# Designing a minibinder against a Eubacteriales recombinase family protein

The target is a recombinase family protein from Eubacteriales, possibly a single domain of it.

Target sequence: MSKKKQKVVCYMRVATREQLNDREQELRQFAKKHDYEITDFVIEQRSGLAAYSETLNGLLQNQSVRNILMPNISGLSRNISVLQGILRTAEKNNKNIISTDGSCESYPIY

Starting binder: HFSEKEKELFVEMIHLLQVHFYSNDIKDQIDALDKMKEIGEQSPKLQKILQEVFAEMEAADDPKKTKRRILKRLIKEAKQLNQ

Folding the sequences together gives this model.
């Protein structure tokens, strides 16, 4: 008797198209390892873009999206206030943001 | 260059970055960002360091490696400041 998989929407932002396949493979491998069902892949190519993303904000406000899987949270914006706004919107809308970049790894405390 | 208060804030900034980088709880990540912003308001030097850190993260090709490099660099600097 199988259990229902958690559904995730993948979001990634790449600086160059050369990294697209590697990033996509990282997300697919992570989803397979954690038994997630990928329902959509949202890819944004940033080339000199401002810190704000209408695409990501749209996912954060989409009531059909609960879990968002991405490679990196801390790099979503260099502007701390914009990054705070992104994360506060996710919290407000009860979104679960999951990153593959070692969020569960411990780092020795100095 | 750094006052004794700023040296304490530097160490606190490193701990907050570790929380922000590695916590699975979005509330902890937001709280850490809020506290780091408060540190930047108390010290223009630390504000500039934080701005550079998040610019590095935005530009990172390998976020996992970049996080480790940043923390290693900042921890080394904190050790030198508190000697």
């Amino acid at each position: 008797m199988s259990k229902k998989k958690q559904k995730v929407v993948c979001y990634m932002r790449v600086a160059t198209r050369e990294q697209l396949n590697d990033r996509e493979q990282e997300l697919r491998q992570f989803a397979k390892k954690h038994d997630y069902e990928i329902t959509d892949f949202v890819i944004e190519q940033r080339s000199g873009l401002a810190a704000y993303s209408e695409t990501l904000n749209g996912l954060l406000q989409n009531q059909s999206v609960r879990n968002i899987l991405m490679p990196n949270i801390s790099g979503l914006s260099r502007n701390i206030s914009v990054l705070q706004g992104i994360l506060r919107t996710a919290e407000k809308n009860n979104k679960n943001i999951i990153s593959t970049d070692g969020s569960c790894e411990s780092y020795p405390i100095y | 260059h750094f006052s004794e208060k700023e040296k304490e804030l530097f160490v606190e900034m490193i701990h907050l970055l570790q929380v922000h980088f590695y916590s699975n709880d979005i509330k902890d990540q937001i709280d850490a960002l809020d506290k780091m912003k408060e540190i930047g308001e108390q010290s223009p030097k630390l504000q500039k360091i934080l701005q550079e850190v998040f610019a590095e993260m935005e530009a990172a090709d390998d976020p996992k490696k970049t996080k480790r490099r940043i923390l290693k660099r900042l921890i080394k600097e904190a050790k030198q400041l508190n000697q």

All structures and binding outcomes here are predicted from models of the target–binder complex, not measured.

## The helix bundle and the target's tail

Problem 1. The template, meaning the best design so far, is initially the starting binder. What happens with K27R in helix 2 and K64N in helix 4?

Solution. The variant ranks about the same, and the template stays. Arg27 rests against target Glu91, which lysine only grazed. Asn64 still touches target Asp101 but cannot keep lysine's salt bridge to target Glu105. Either that bridge matters little or other gains offset it.

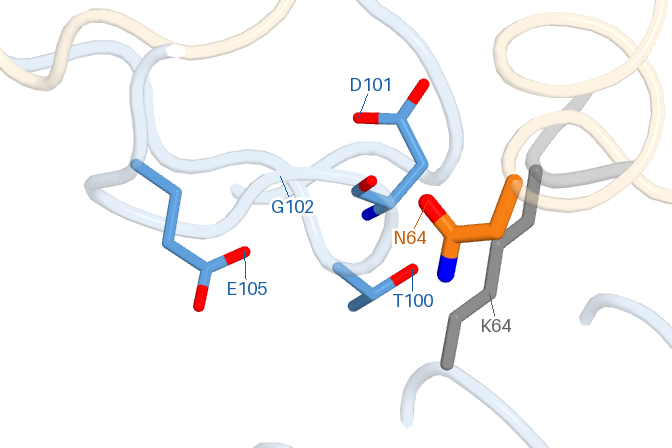
K64N beside target Asp101 and Glu105, with the old side chain gray, the new one orange and target residues blue. Dashes in these pictures mark polar contacts in a single prediction; a bond that most other predictions lack is treated as absent in the text.

Problem 2. What does F54Y do by adding a hydroxyl to a ring in helix 3?

Solution. Predicted binding is essentially unchanged, so Phe54 stays. Both rings lie against target Arg78, Ile80 and Leu83, which suggests that the ring supplies the useful contact and the hydroxyl adds little.

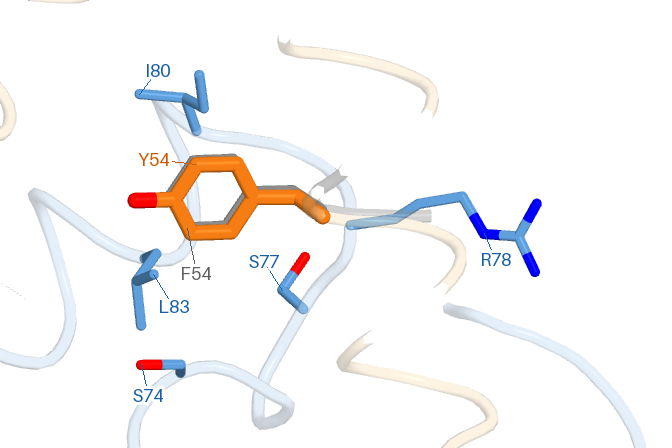
F54Y with target Arg78, Ile80 and Leu83.

Problem 3. How does the binder fare with F21M in helix 1 and M57L in helix 3?

Solution. It ranks level with the template, and neither change is kept. Both original side chains touch target Ser74. Leu57 preserves that contact while Met21 only brushes it, so this spot seems to tolerate different nonpolar shapes.

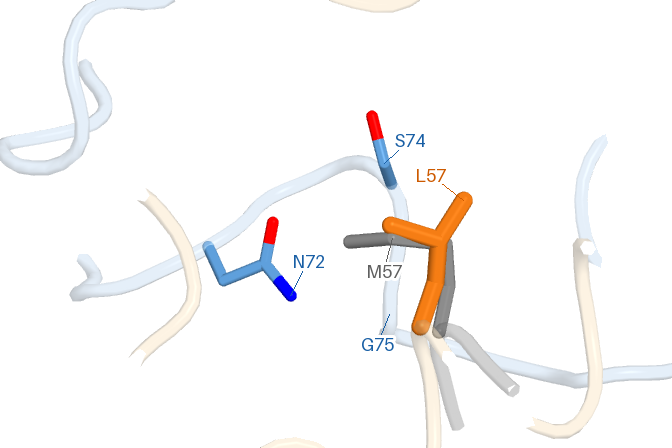
M57L near target Asn72, Ser74 and Gly75.

Problem 4. What follows from Q18E in helix 1, with I75L and A78L in helix 4?

Solution. The changes are computed to be neutral and are dropped. Gln18 lies against target Tyr107 and hydrogen-bonds to the backbone of target Pro108. Glutamate, lacking the amide's donor group, loses that bond and most of the packing. Neither new leucine holds on to target Tyr110. These contacts with the target's C-terminal tail appear dispensable here.

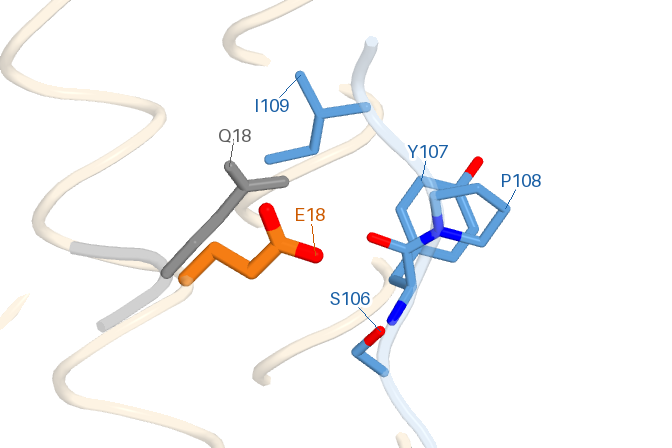
Q18E beside target Tyr107 and Pro108.

Problem 5. How does the combination of Q18R, A59F near the end of helix 3, and K79D in helix 4 compare?

Solution. It ranks worse, and the template stands. Arg18 leaves target Tyr107 and Pro108 for Ile109. Phe59 gains packing against target Arg46 and Arg78, while Asp79 still touches target Tyr110 despite the charge reversal. Binder Glu58 also shifts, leaving target Ser77 and pairing with Arg13. The contacts do not single out a cause.

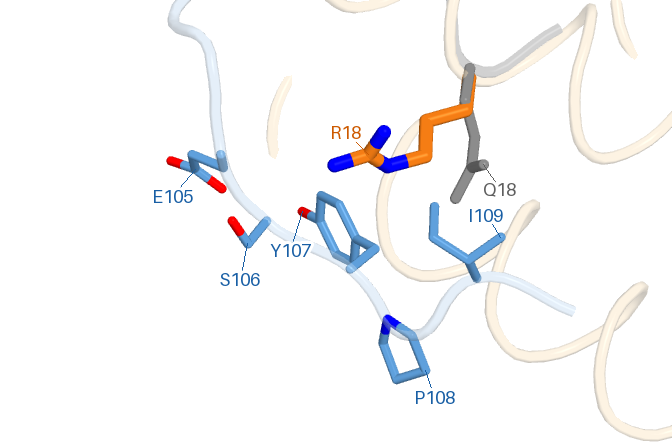
Q18R with target Tyr107, Pro108 and Ile109.

## Helix 2 and its neighbors

Problem 6. What is the effect of L33D, in the middle of helix 2?

Solution. The variant is far less likely to bind, by the model, and is discarded. Leu33 nestles among target Ile80, Leu83 and Gln84, whereas with aspartate no reliable complex emerges. The likely reason is that a carboxylate must shed water to enter this largely nonpolar patch and finds no compensating charge.

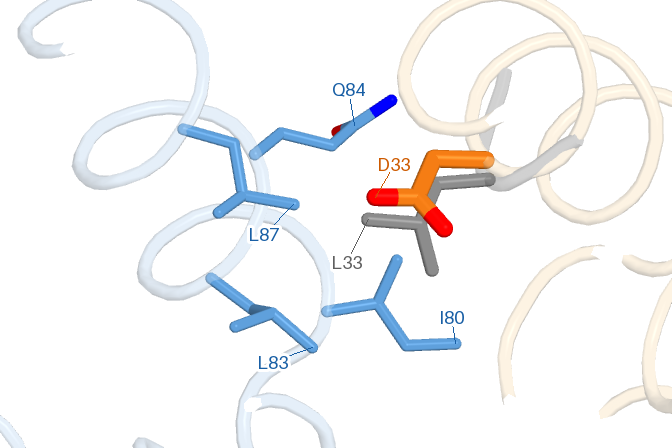
L33D laid onto the template's pose, with target Ile80, Leu83, Gln84 and Leu87.

Problem 7. What happens when E58A in helix 3 and D62N in the following loop remove negative charge?

Solution. The ranking hardly moves, and the template is retained. Glu58 forms a salt bridge with target Arg78 and hydrogen-bonds to its backbone. Ala58 gives up both, but touches target Gly75 and Arg78 and bonds through its own backbone to target Arg13. Asn62 loses only a faint contact with target Arg23. The bridge is apparently not essential.

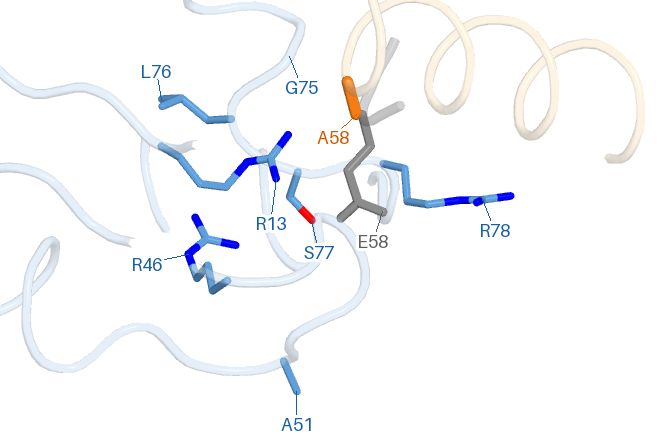
E58A among target Arg13, Gly75, Ser77 and Arg78.

Problem 8. How do K37I in helix 2 and R68L in helix 4 affect the design?

Solution. The pair is predicted to bind more tightly and becomes the template. Ile37 trades lysine's hydrogen bond to target Ser81 for packing against Ile80, plausibly extending the nonpolar patch around binder Leu33. Leu68 touches target Tyr107, as arginine did. The new packing is an attractive explanation, but this trial cannot separate the changes.

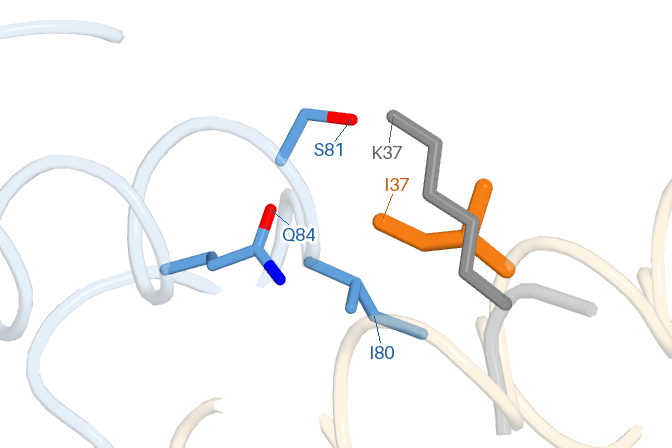
K37I beside target Ile80, Ser81 and Gln84.

Problem 9. What comes of D34E, which lengthens an acidic side chain in helix 2?

Solution. This change is computed to be favorable and joins the template. Both acids hydrogen-bond to target Gln84 and form a salt bridge with Arg88, so the contacts alone do not explain the gain. Glutamate may reach these partners with less strain, and it generally suits a helix better than aspartate.

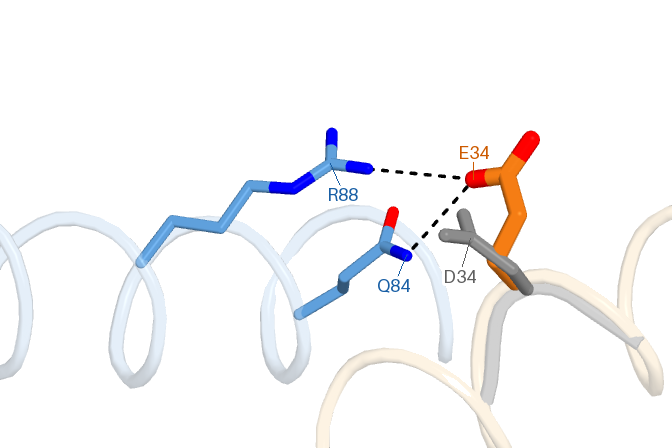
D34E with target Gln84 and Arg88.

Problem 10. How does the same longer acid fare one position earlier, as L33E?

Solution. It ranks far worse, so Leu33 remains. Leucine's contacts with target Ile80, Leu83 and Gln84 again give way to a complex the model cannot place with confidence. Since acids of both lengths have this effect, charge in a nonpolar site is a likelier cause than reach.

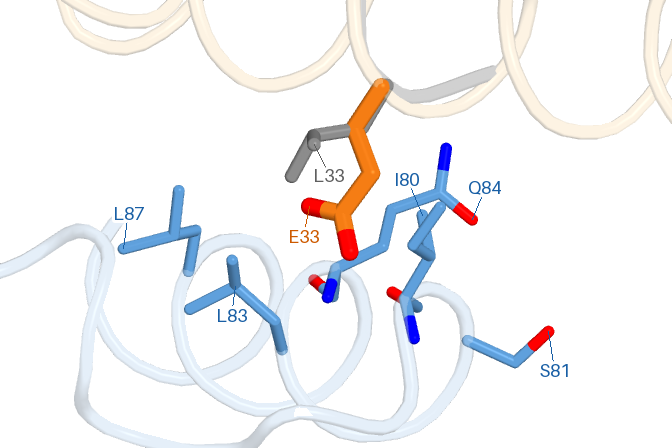
L33E superimposed on the template's pose, near target Ile80, Leu83, Gln84 and Leu87.

## Helices 1 and 4

Problem 11. What results from F21Y and Y22F in helix 1, together with K64F?

Solution. Predicted binding is much weaker, and all three are set aside. Tyr21 barely reaches target Ser74, Phe22 leaves target Tyr107 and only skims Ile109, and Phe64 loosens lysine's contact with target Asp101. A large nonpolar ring may suit that acidic loop poorly, but any of the changes could be responsible.

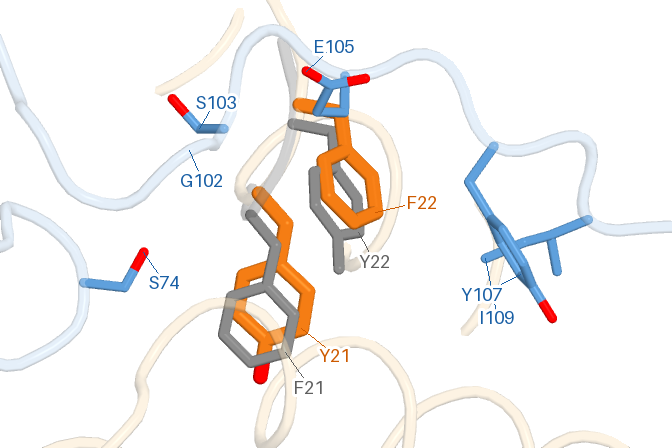
Y22F and F21Y with target Ser74, Tyr107 and Ile109.

Problem 12. What about H15Y in helix 1 with L68R, which restores the original arginine?

Solution. The variant ranks alongside the template and is not adopted. Position 15 moves from target Tyr110 to Ile109. Arg68 keeps leucine's contact with target Tyr107 and adds a salt bridge to Glu105. Leu68 thus looks unnecessary, which indirectly points to Ile37 as the source of the gain in trial 8.

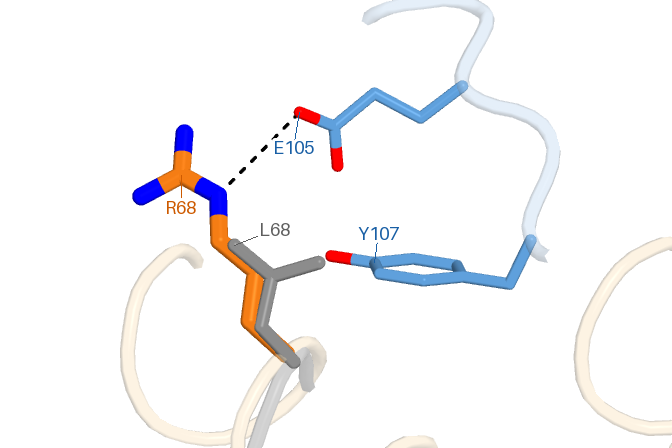
L68R beside target Glu105 and Tyr107.

Problem 13. How does the binder respond to leucines at Q18L and, in helix 4, K67L?

Solution. By the model it is much less likely to bind, and the template holds. Gln18 touches target Tyr107 and Ile109, and Lys67 forms a salt bridge with target Asp101. Neither leucine keeps a stable contact, and binder His20 also loses its hydrogen bond to target Ser74. Because trial 4 tolerated lost contacts at position 18, the missing bridge is a reasonable but unproven suspect.

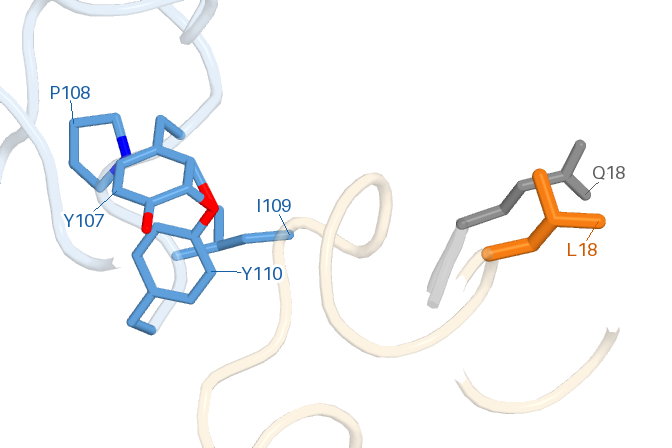
Q18L near target Tyr107, Pro108 and Ile109.

## Helix 3 and the surrounding contacts

Problem 14. What is the result of E58D combined with P63S at the start of helix 4?

Solution. The pair is computed to be strongly unfavorable and is not kept. Asp58 forms salt bridges with target Arg13 and Arg78, but loses glutamate's backbone hydrogen bonds and its contact with target Gly75. Ser63 abandons proline's packing against target Asn72 and Asp101. Alanine was tolerated at 58, so the cost may come from losing the rigid proline, or from aspartate's particular geometry.

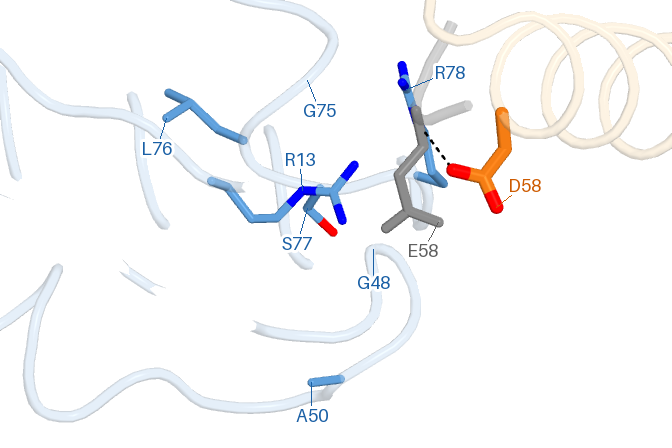
E58D with target Arg13, Gly75 and Arg78.

Problem 15. Where does the design stand with H20F in helix 1, plus L68R and A78K?

Solution. It ranks better, and all three enter the template. Phe20 exchanges histidine's hydrogen bond to target Ser74 for contact with Leu83, joining the nonpolar patch used by binder Leu33 and Phe54. Arg68 swaps packing against target Tyr107 for a salt bridge to Glu105. Binder position 78 stays clear of the target before and after. Phe20 is a plausible contributor, since L68R brought no gain in trial 12, but it is not tested alone.

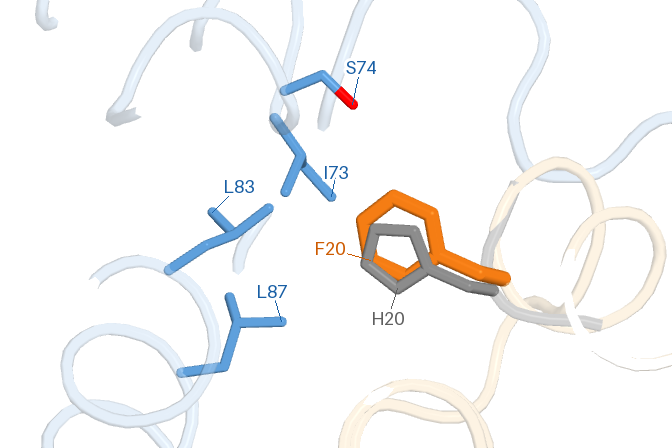
H20F among target Ile73, Ser74, Leu83 and Leu87.

Problem 16. What does H15Y do by itself?

Solution. It makes no appreciable difference to predicted binding, so His15 stays. In this template histidine has no lasting contact with the target, and tyrosine only grazes target Tyr110. The position seems too peripheral for a larger ring to matter.

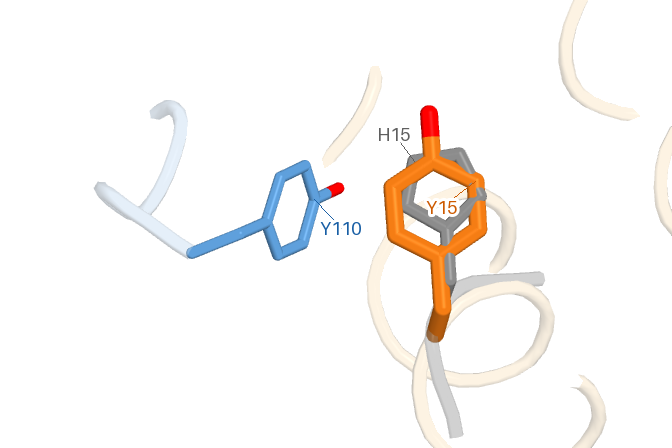
H15Y near target Tyr110.

Problem 17. And if H15Y is paired with Y22I?

Solution. The ranking is again about even, and neither is carried forward. Position 15 stays off the target, while Ile22 touches target Ser106 in place of tyrosine's contact with Tyr107. An aromatic ring at 22 appears optional, which suggests that losing this contact does not alone explain trial 11.

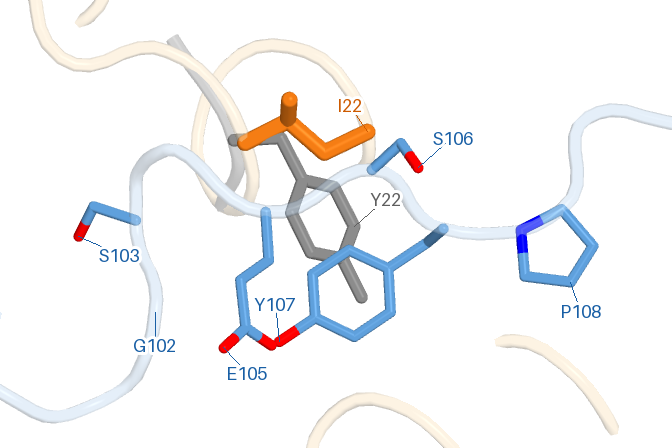
Y22I beside target Ser106 and Tyr107.

Problem 18. What follows from I26Y in helix 2 together with E58R?

Solution. The variant is predicted to bind far more weakly, leaving the template in place. Tyr26 keeps isoleucine's contact with target Glu91 but leaves Leu87 for Ala90 and Ile97. Arg58 loses the salt bridges to target Arg13 and Arg78 and, despite new backbone hydrogen bonds, brings positive charge close to Arg13. Repulsion could cost more than simply removing the charge with alanine, although the bulky Tyr26 may also contribute.

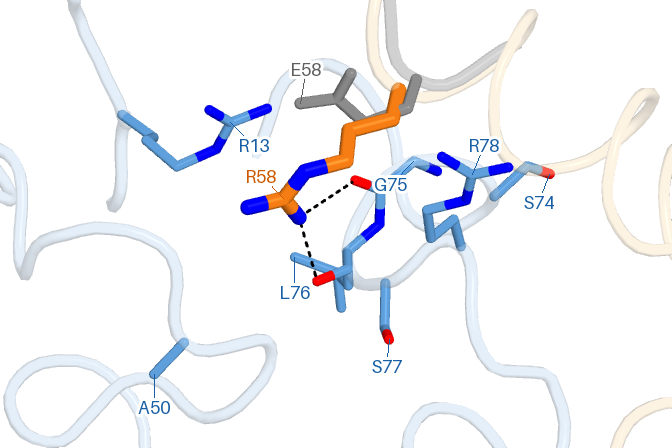
E58R with target Arg13, Gly75, Leu76 and Arg78.

## The interface as a whole

The best design is the template from trial 15. It ranks far better than the start, and its modelled interface is confident. It carries H20F, D34E, K37I and A78K, with position 68 back at arginine.

Final binder: HFSEKEKELFVEMIHLLQVFFYSNDIKDQIDALEKMIEIGEQSPKLQKILQEVFAEMEAADDPKKTKRRILKRLIKEKKQLNQ

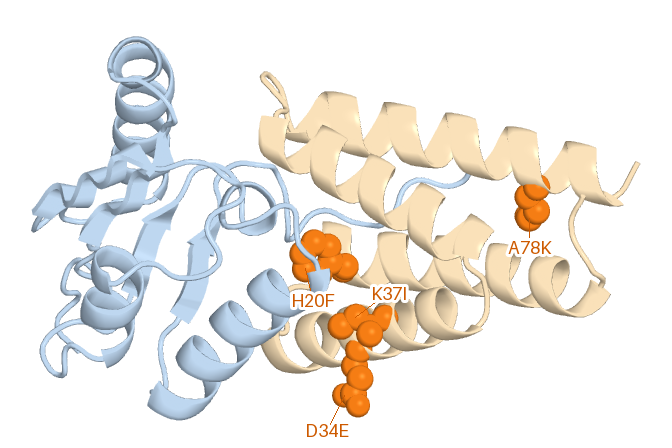
The final complex, with the target pale blue, the binder pale orange and side chains that differ from the start as orange spheres.

The predictions favor nonpolar coverage of target Ile80, Leu83 and Leu87. Binder Leu33 is central, surrounded by Phe20, Ile26, Ile30, Ile37 and an aromatic ring at 54. An acid at 33 is the clearest thing to avoid.

Around that patch, the favored design matches the target's charges. Binder Glu34 faces target Arg88 and is preferred to aspartate. Binder Glu58 sits between target Arg13 and Arg78, though alanine is tolerated there. Binder Lys67 and Arg68 meet target Asp101 and Glu105, with binder Pro63 packed nearby.

The predictions also caution against arginine or aspartate at 58, tyrosine at 26, phenylalanine at 64, and removal of Pro63 or Lys67, although each is seen only alongside other changes. Binder positions 15, 22 and 75, near the target's tail, appear more forgiving, but the changes tried there bring no predicted gain.